Student: The target is a bacterial MoaD/ThiS family protein: MQIVLRSNFDIAGMQGGDTVELREGASVRSLLDLVAQRCQLTLIDSKSGQIKGSDFTIILNGKEYPFWPQGLATPLQDADVVQILVMPLAGG

The starting nanobody, numbered sequentially, is: EVQLLESGGGLVQAGDSLRLSCAASGRTFDIVLTGWFRQAPGKEREFVAAISSSGRSTYYADSVKGRFTISRDNAKNTVYLQMNSLKPEDTAIYYCAAARIYIRKLVRRPGLYDYWGQGTQVTVSS

Here is the predicted structure of the unmutated complex.
């Protein structure tokens, strides 16, 4: 299964976008866990199980994470577009 | 929870051929890319070749293009590296590696791969 992964930061040499290969039936959580592991980032808060929204915005096919009916368990489909955006700290 | 076992290494003469095998066991359904790296003494581990689990995409280091061919047998969960026209500079420990996710631009990077074999020695004498 191929998806398009976009970001505003470097993912291990990726320059803001690439096609990512995953197993059929992988969830958004599965993708984010693997990306987080390779980039040594923490995308998901271990206590709440939710995206660390103060640090990251995750967008699936143009819709932001809080508005996904199935949350992080949402199954990915071929040609899905996932964006991972690092949110800079504003006004210190 | 995936185990990779390399086989087929040995001592050969320059110009000879050799075929390496990488047998995968365990939870292999998650694997989307399997590849080969090699490490000569005193050098960093370098990419050799990789193949997608579907077999549709193959990748090669420039130094081995035209001489090495990667292939797979899905019925046996095994990936092969056919090495032709071997040179002394091909001497190295060859490692099989597998990834659960890959980005096409990054298939040559060791950090992409989740699982590693213990390696098999290939020695090519002049």
């Amino acid at each position: 299964m191929q998806i398009v992964l976009r970001s505003n930061f470097d993912i291990a040499g990726m320059q803001g976008g690439d096609t990512v290969e995953l197993r059929e039936g992988a969830s958004v959580r599965s993708l984010l866990d693997l990306v987080a592991q390779r980039c040594q980032l923490t995308l998901i808060d271990s206590k709440s199980g939710q995206i660390k929204g103060s640090d990251f915005t995750i967008i699936l096919n143009g819709k932001e994470y809080p508005f996904w009916p199935q949350g992080l368990a949402t199954p990915l489909q071929d040609a899905d577009v996932v964006q991972i955006l690092v949110m800079p700290l504003a006004g210190g | 929870e995936v185990q990779l076992l390399e086989s087929g290494g040995g001592l050969v003469q320059a110009g000879d051929s050799l075929r390496l095998s990488c047998a995968a066991s365990g939870r292999t359904f998650d694997i989307v890319l399997t590849g080969w790296f090699r490490q000569a003494p005193g050098k960093e581990r370098e990419f050799v070749a990789a193949i997608s689990s579907s077999g549709r995409s193959t990748y090669y280091a420039d130094s081995v293009k035209g001489r090495f061919t990667i292939s797979r047998d899905n019925a046996k969960n095994t990936v092969y590296l056919q090495m032709n026209s071997l040179k002394p500079e091909d001497t190295a420990i060859y490692y099989c590696a597998a990834a659960r996710i890959y980005i096409r631009k990054l298939v040559r990077r060791p950090g992409l791969y989740d699982y590693w074999g213990q390696g098999t020695q290939v020695t090519v004498s002049s």

All structures and binding effects here are computed, and only experiments could confirm them.

What happens with aspartate 30 to tyrosine and arginine 100 to serine in the binder?

Tutor: Asp30, in CDR1, forms a salt bridge with target Arg23; Arg100, in CDR3, lies against target Leu34 and hydrogen-bonds to Gln37. Predicted binding is reduced, and no reliable pose emerges. Either loss could be responsible.

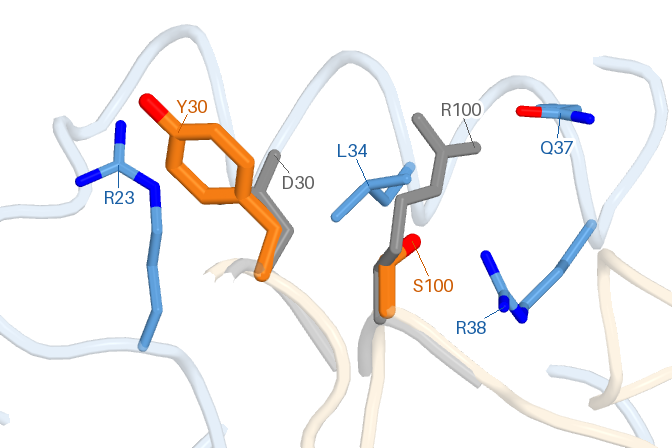
Tyr30 and Ser100 overlaid on the parent's pose near target Arg23, Leu34 and Gln37, with old side chains gray, new ones orange and target residues blue. Only one of the repeated predictions is pictured each time, with dashes for its possible hydrogen bonds; the description keeps to bonds found in a majority of the models.

Student: What about proline 110 to arginine?

Tutor: This CDR3 proline makes no persistent target contact. The modelled interface improves, so Arg110 joins the parent sequence. It has no lasting contact either, leaving the gain unexplained.

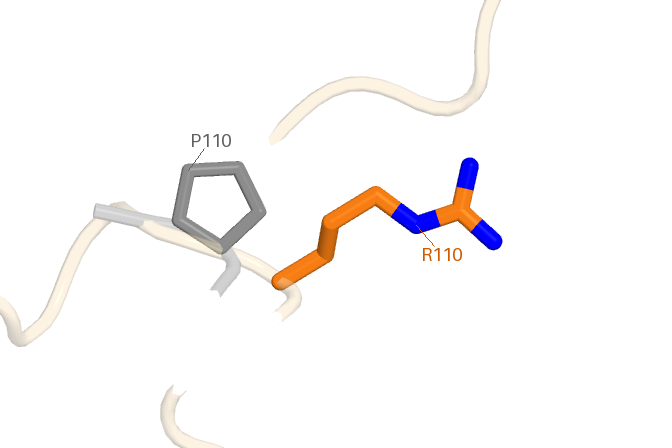
Proline 110 to arginine, with no target residue close enough to draw.

Student: And aspartate 114 to serine?

Tutor: Asp114, in CDR3, forms a salt bridge with Arg38 on the target's helix. The predicted effect is strongly negative, with no dependable pose. Short, neutral serine probably cannot replace the acid beside that positive charge.

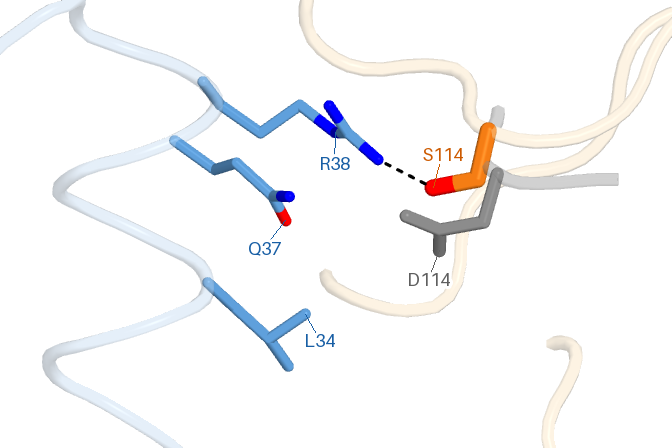
Aspartate 114 to serine near target Leu34, Gln37 and Arg38.

Student: How do tyrosine 102 to lysine and glycine 111 to tryptophan fare?

Tutor: Both are in CDR3. Tyr102 rests against Glu21 on a target strand, their backbones hydrogen-bonded, while Gly111 grazes target Arg38. The modelled interface deteriorates sharply, and placement becomes uncertain. Tryptophan may crowd the helix, but lysine could also contribute.

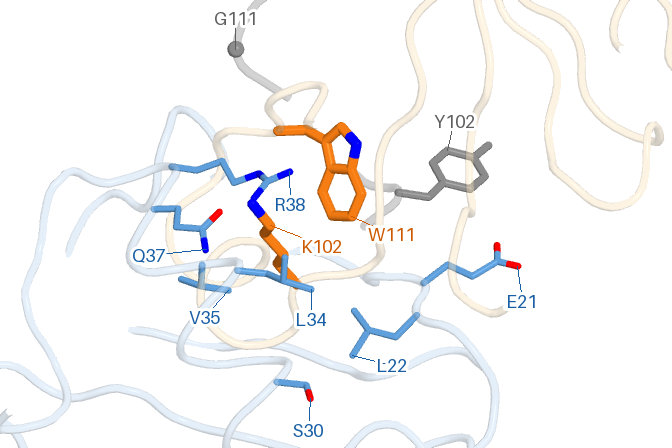
Lys102 and Trp111 overlaid on the parent's pose near target Glu21, Leu34 and Arg38.

Student: Suppose we combine tyrosine 102 to tryptophan with isoleucine 103 to valine?

Tutor: Tyr102 pairs with target Glu21, and Ile103 nestles against target Met14 and Val20. This is expected to hurt greatly. With no trustworthy pose, I cannot separate the added bulk at 102 from the reduced packing at 103.

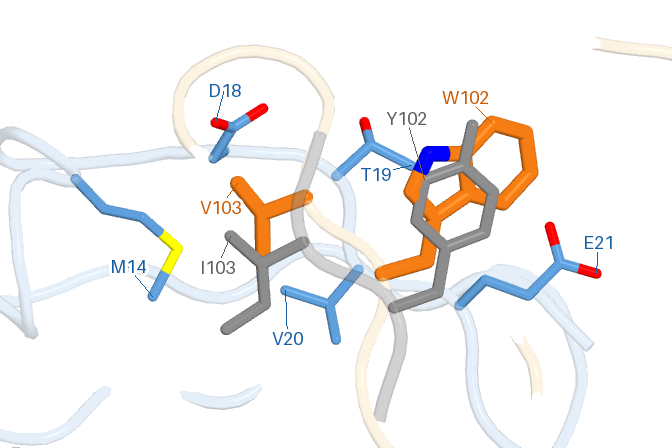
Trp102 and Val103 near target Met14, Val20 and Glu21.

Student: What does arginine 104 to proline do?

Tutor: Arg104, in CDR3, only brushes target Asp18. Predicted binding is improved, and proline is kept. It sits against Asp18, while binder Lys105 and Leu106 gain packing with target Met14 and Gly13, respectively. Proline's restricted backbone may hold the loop in a fitting shape.

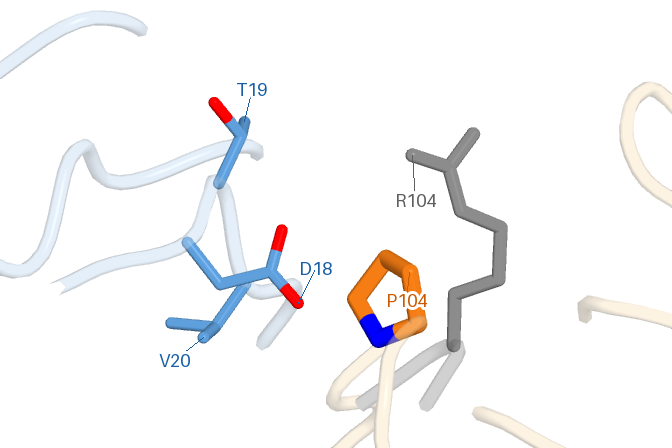
Arginine 104 to proline beside target Asp18, Thr19 and Val20.

Student: And phenylalanine 29 to serine with tyrosine 102 to leucine?

Tutor: Phe29, in CDR1, leans on target Arg23, and Tyr102 on target Glu21. The predicted effect is positive, so both carry forward. Ser29 scarcely reaches Arg23, Leu102 preserves the packing and backbone pairing, and binder Arg100 loses its bond to target Gln37. Neither ring seems essential, though these contacts do not explain the gain.

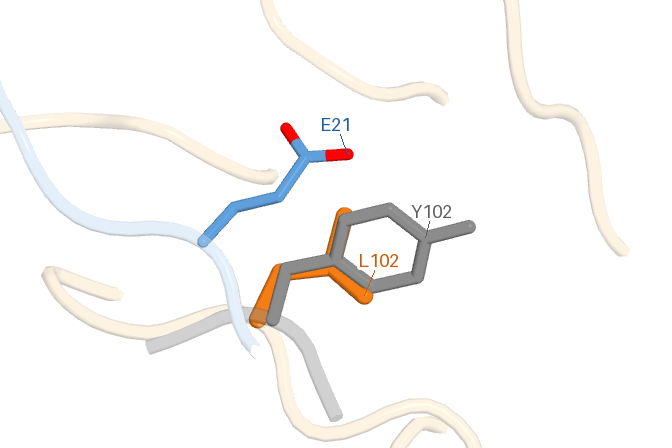
Tyrosine 102 to leucine beside target Glu21.

Student: What about arginine 100 to glycine?

Tutor: Arg100 covers target Leu34 but sits near the like charge of target Arg38. The substitution is predicted to impair binding severely, leaving no clear pose. Lost packing and a looser backbone probably outweigh any relief from repulsion.

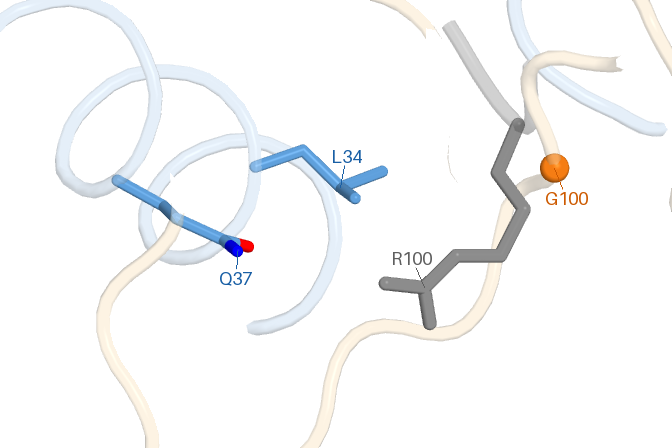
Arginine 100 to glycine overlaid on the parent's pose near target Leu34 and Gln37.

Student: How about leucine 102 to histidine with aspartate 114 to glutamate?

Tutor: Leu102 pairs with target Glu21, and Asp114 bridges to target Arg38. The modelled interface improves, and both enter the parent sequence. His102 adds a hydrogen bond to Glu21, while Glu114 lies along Arg38 without the salt bridge. Arg38's backbone partner in the binder shifts from Leu112 to Gly111, and binder Leu106 reaches target Met14. Histidine's polar ring plausibly suits the acid, but neither substitution is isolated.

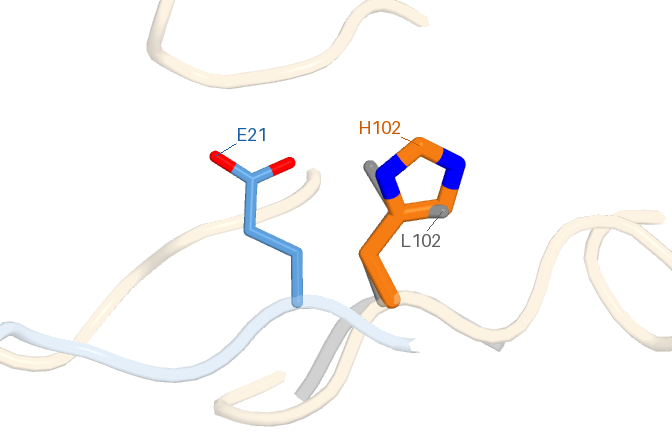
Leucine 102 to histidine beside target Glu21.

Student: What follows from proline 104 to glycine and leucine 106 to methionine?

Tutor: Pro104 touches target Asp18; Leu106 fits against the target loop at Ala12, Gly13 and Met14. Predicted binding is reduced. Gly104 makes a backbone hydrogen bond to Asp18, and Met106 trades Gly13 for target Cys39. Both newcomers are more flexible, which may loosen the fit.

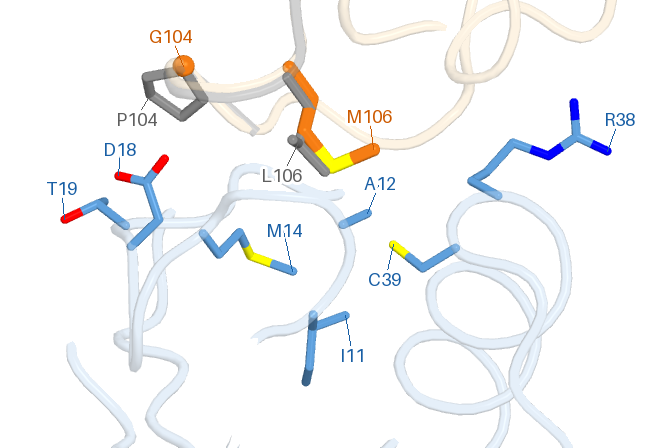
Gly104 and Met106 near target Ala12, Met14, Asp18 and Cys39.

Student: And leucine 106 to arginine with glutamate 114 to aspartate?

Tutor: Leu106 covers that same target loop, and Glu114 rests on target Arg38. The predicted effect is heavily negative, and the pose is unresolved. Aspartate served in earlier parents, so I suspect the charge at 106, on a nonpolar patch.

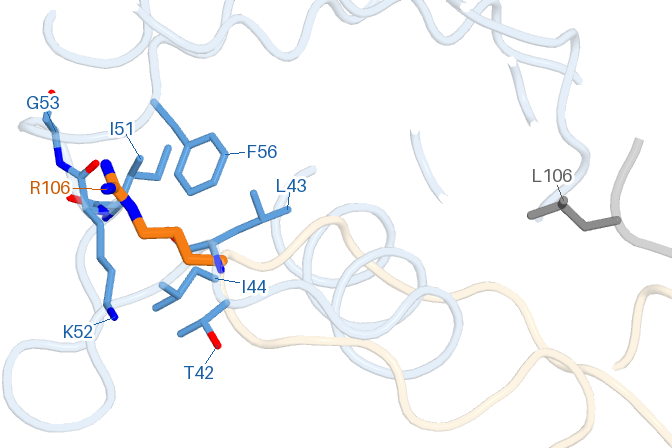
Leucine 106 to arginine overlaid on the parent's pose, with target Leu43, Ile44 and Phe56 among the residues drawn.

Student: What about arginine 100 to isoleucine?

Tutor: Arg100 lies over target Leu34. This is expected to hurt. Ile100 retains that contact, and target Arg38 regains bonds to binder Leu112 and residue 114. However, binder Asp30 loses packing with target Arg23, and binder Leu106 with target Gly13. The branched side chain may shift how the loops sit.

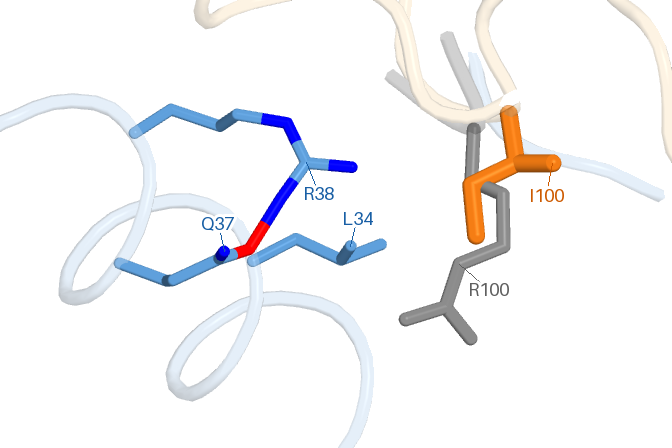
Arginine 100 to isoleucine near target Leu34, Gln37 and Arg38.

Student: And leucine 106 to asparagine?

Tutor: Leu106 spans target Ala12, Gly13 and Met14. The modelled interface deteriorates. Asn106 hydrogen-bonds to Ala12's backbone but gives up the packing, and binder Gly111 loses its bond to target Arg38. Nonpolar coverage appears more valuable here than a polar bond.

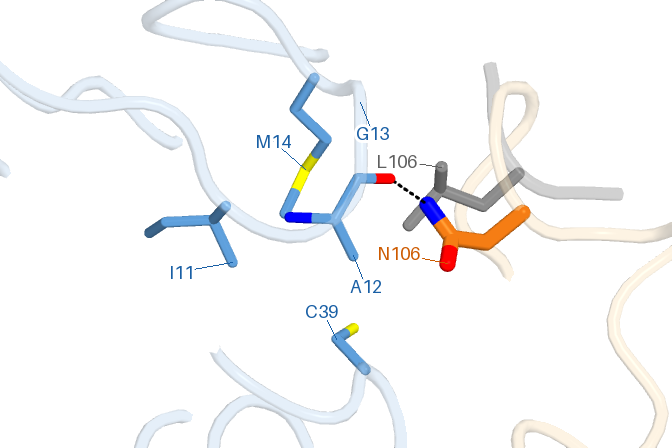
Asparagine replacing leucine 106 near target Ala12, Gly13 and Met14.

Student: What does serine 52 to aspartate do?

Tutor: Ser52, in CDR2, just skims target Glu21. Predicted binding is essentially unchanged, so serine stays. Asp52 brings a like charge near Glu21, while binder Ser53 gains a hydrogen bond to it. The effects may cancel.

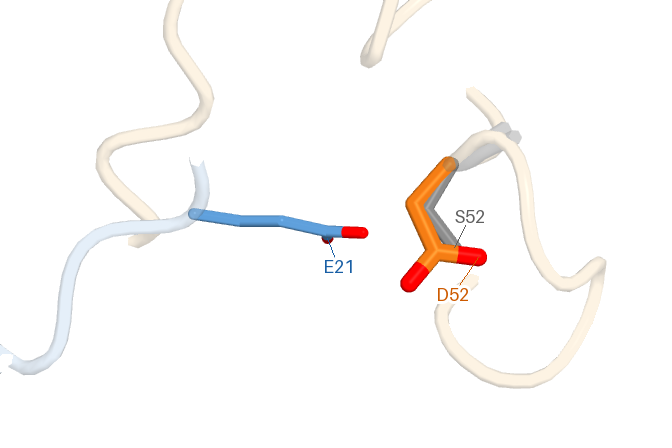
Serine 52 to aspartate beside target Glu21.

Student: How do arginine 100 to lysine and tyrosine 113 to arginine fare?

Tutor: Arg100 contacts target Leu34, and the backbone of Tyr113, in CDR3, hydrogen-bonds to target Arg38. The pair is predicted to impair binding badly, with no convincing pose. Extra positive charge near Arg38 is one possible cause.

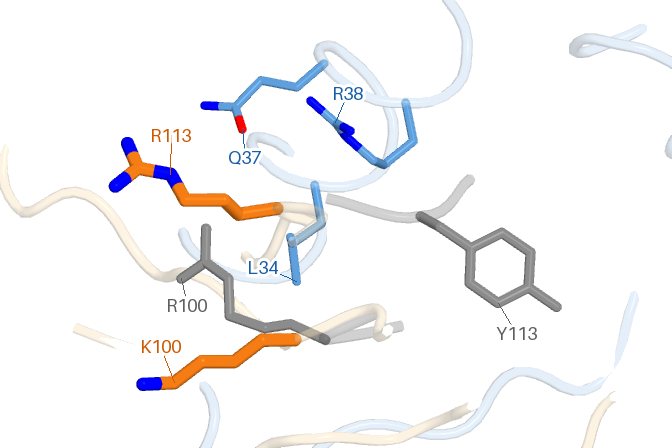
Lys100 and Arg113 overlaid on the parent's pose near target Leu34, Gln37 and Arg38.

Student: And arginine 100 to lysine with tyrosine 113 to valine?

Tutor: The same contacts with target Leu34 and Arg38 are involved. Predicted binding is greatly reduced, again without a settled pose. Valine is neutral, so added charge cannot explain both variants. Lysine may be a poor substitute, or tyrosine's ring may support the loop.

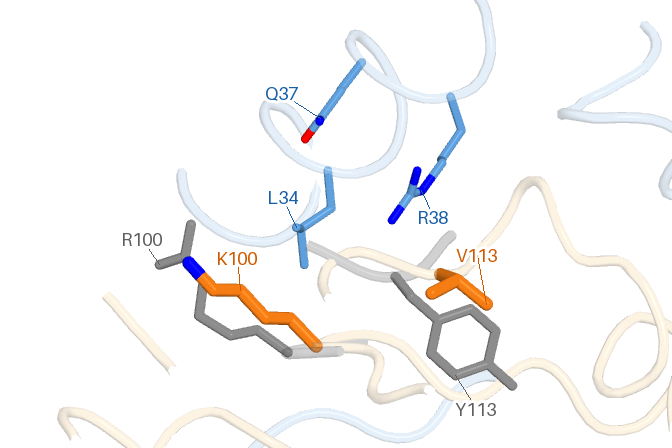
Lys100 and Val113 near target Leu34, Gln37 and Arg38.

Student: What about isoleucine 103 to tyrosine?

Tutor: Ile103 tucks against target Met14, Asp18 and Val20. The modelled interface deteriorates markedly, and no pose is credible. The large ring and its hydroxyl probably do not fit this mostly nonpolar site.

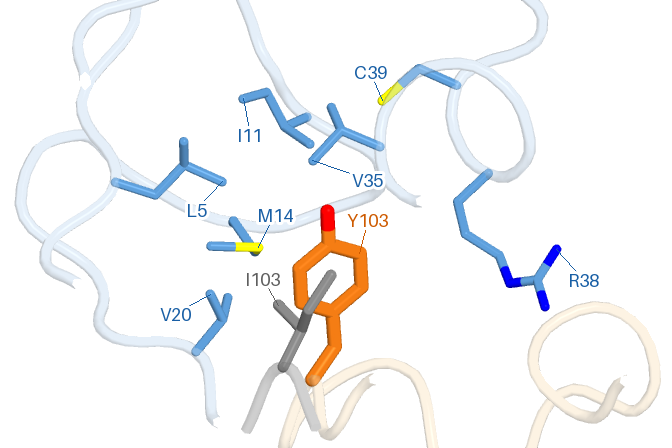
Isoleucine 103 to tyrosine among target Ile11, Met14, Val20 and Val35.

Student: And histidine 102 to alanine with leucine 106 to asparagine?

Tutor: His102 packs and hydrogen-bonds with target Glu21; Leu106 covers target Ala12 through Met14. This is expected to hurt substantially. Ala102 keeps only the backbone pairing, and Asn106 touches only Ala12. Binder Ile103 loses target Asp18, and binder Arg109 its bond to Ala12. Asparagine alone costs less, suggesting that histidine's side chain matters.

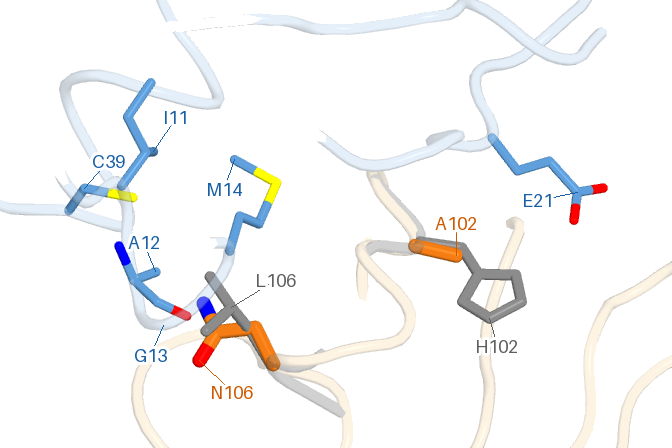
Ala102 and Asn106 near target Ala12, Met14 and Glu21.

Student: What happens with isoleucine 103 to valine and proline 104 to alanine?

Tutor: Ile103 contacts target Met14, Asp18 and Val20, and Pro104 meets Asp18. The predicted effect is negative. Val103 keeps those partners, but Ala104 has no stable contact, and binder Lys105 loses hydrogen bonds to target Met14, Gly17 and Asp18. Losing proline may relax the loop, though valine could share the blame.

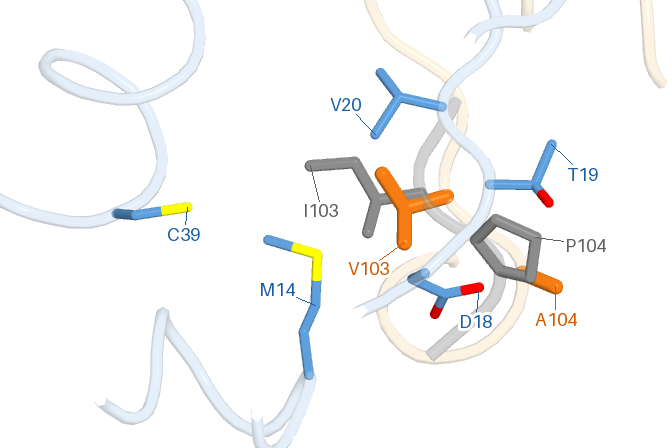
Val103 and Ala104 near target Met14, Asp18 and Val20.

Student: Which design is best overall?

Tutor: The one carrying Ser29, His102, Pro104, Arg110 and Glu114. Its predicted binding is much improved over the start, and its modelled pose is confident.

Its sequence is: EVQLLESGGGLVQAGDSLRLSCAASGRTSDIVLTGWFRQAPGKEREFVAAISSSGRSTYYADSVKGRFTISRDNAKNTVYLQMNSLKPEDTAIYYCAAARIHIPKLVRRRGLYEYWGQGTQVTVSS

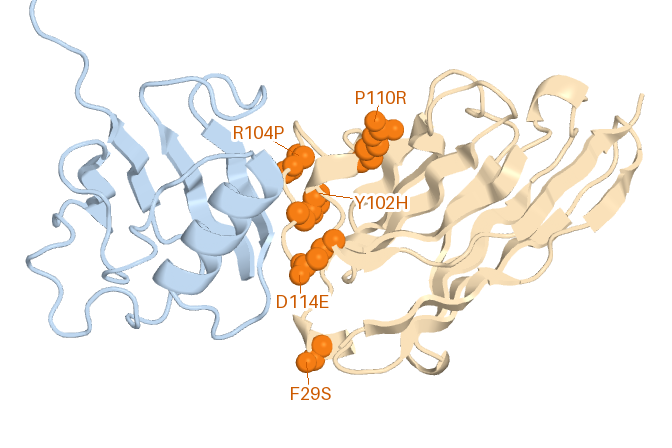
The final complex, with the target pale blue, the binder pale orange and side chains that differ from the start as orange spheres.

Student: So what does this target want from a binder?

Tutor: The predictions favor an interface carried mainly by CDR3. Along the target's strand, they favor His102 pairing with Glu21 through backbone and side chain, aliphatic Ile103 against Met14 and Val20, and rigid Pro104 at Asp18. At the target's loop, binder Lys105 and Arg109 supply hydrogen bonds to the backbone, while Leu106 provides nonpolar cover.

At the target's helix, they favor binder Arg100 and Ile101 against Leu34, and an acid at 114 beside Arg38, which also bonds to the backbones of binder Gly111 and Tyr113. In CDR1, Asp30 complements target Arg23.

They argue against replacing Arg100, putting tyrosine at 103, a polar residue at 106 or serine at 114. Less certainly, since these come from paired substitutions, they disfavor flexibility at 104, bulk at 111 and loss of Tyr113.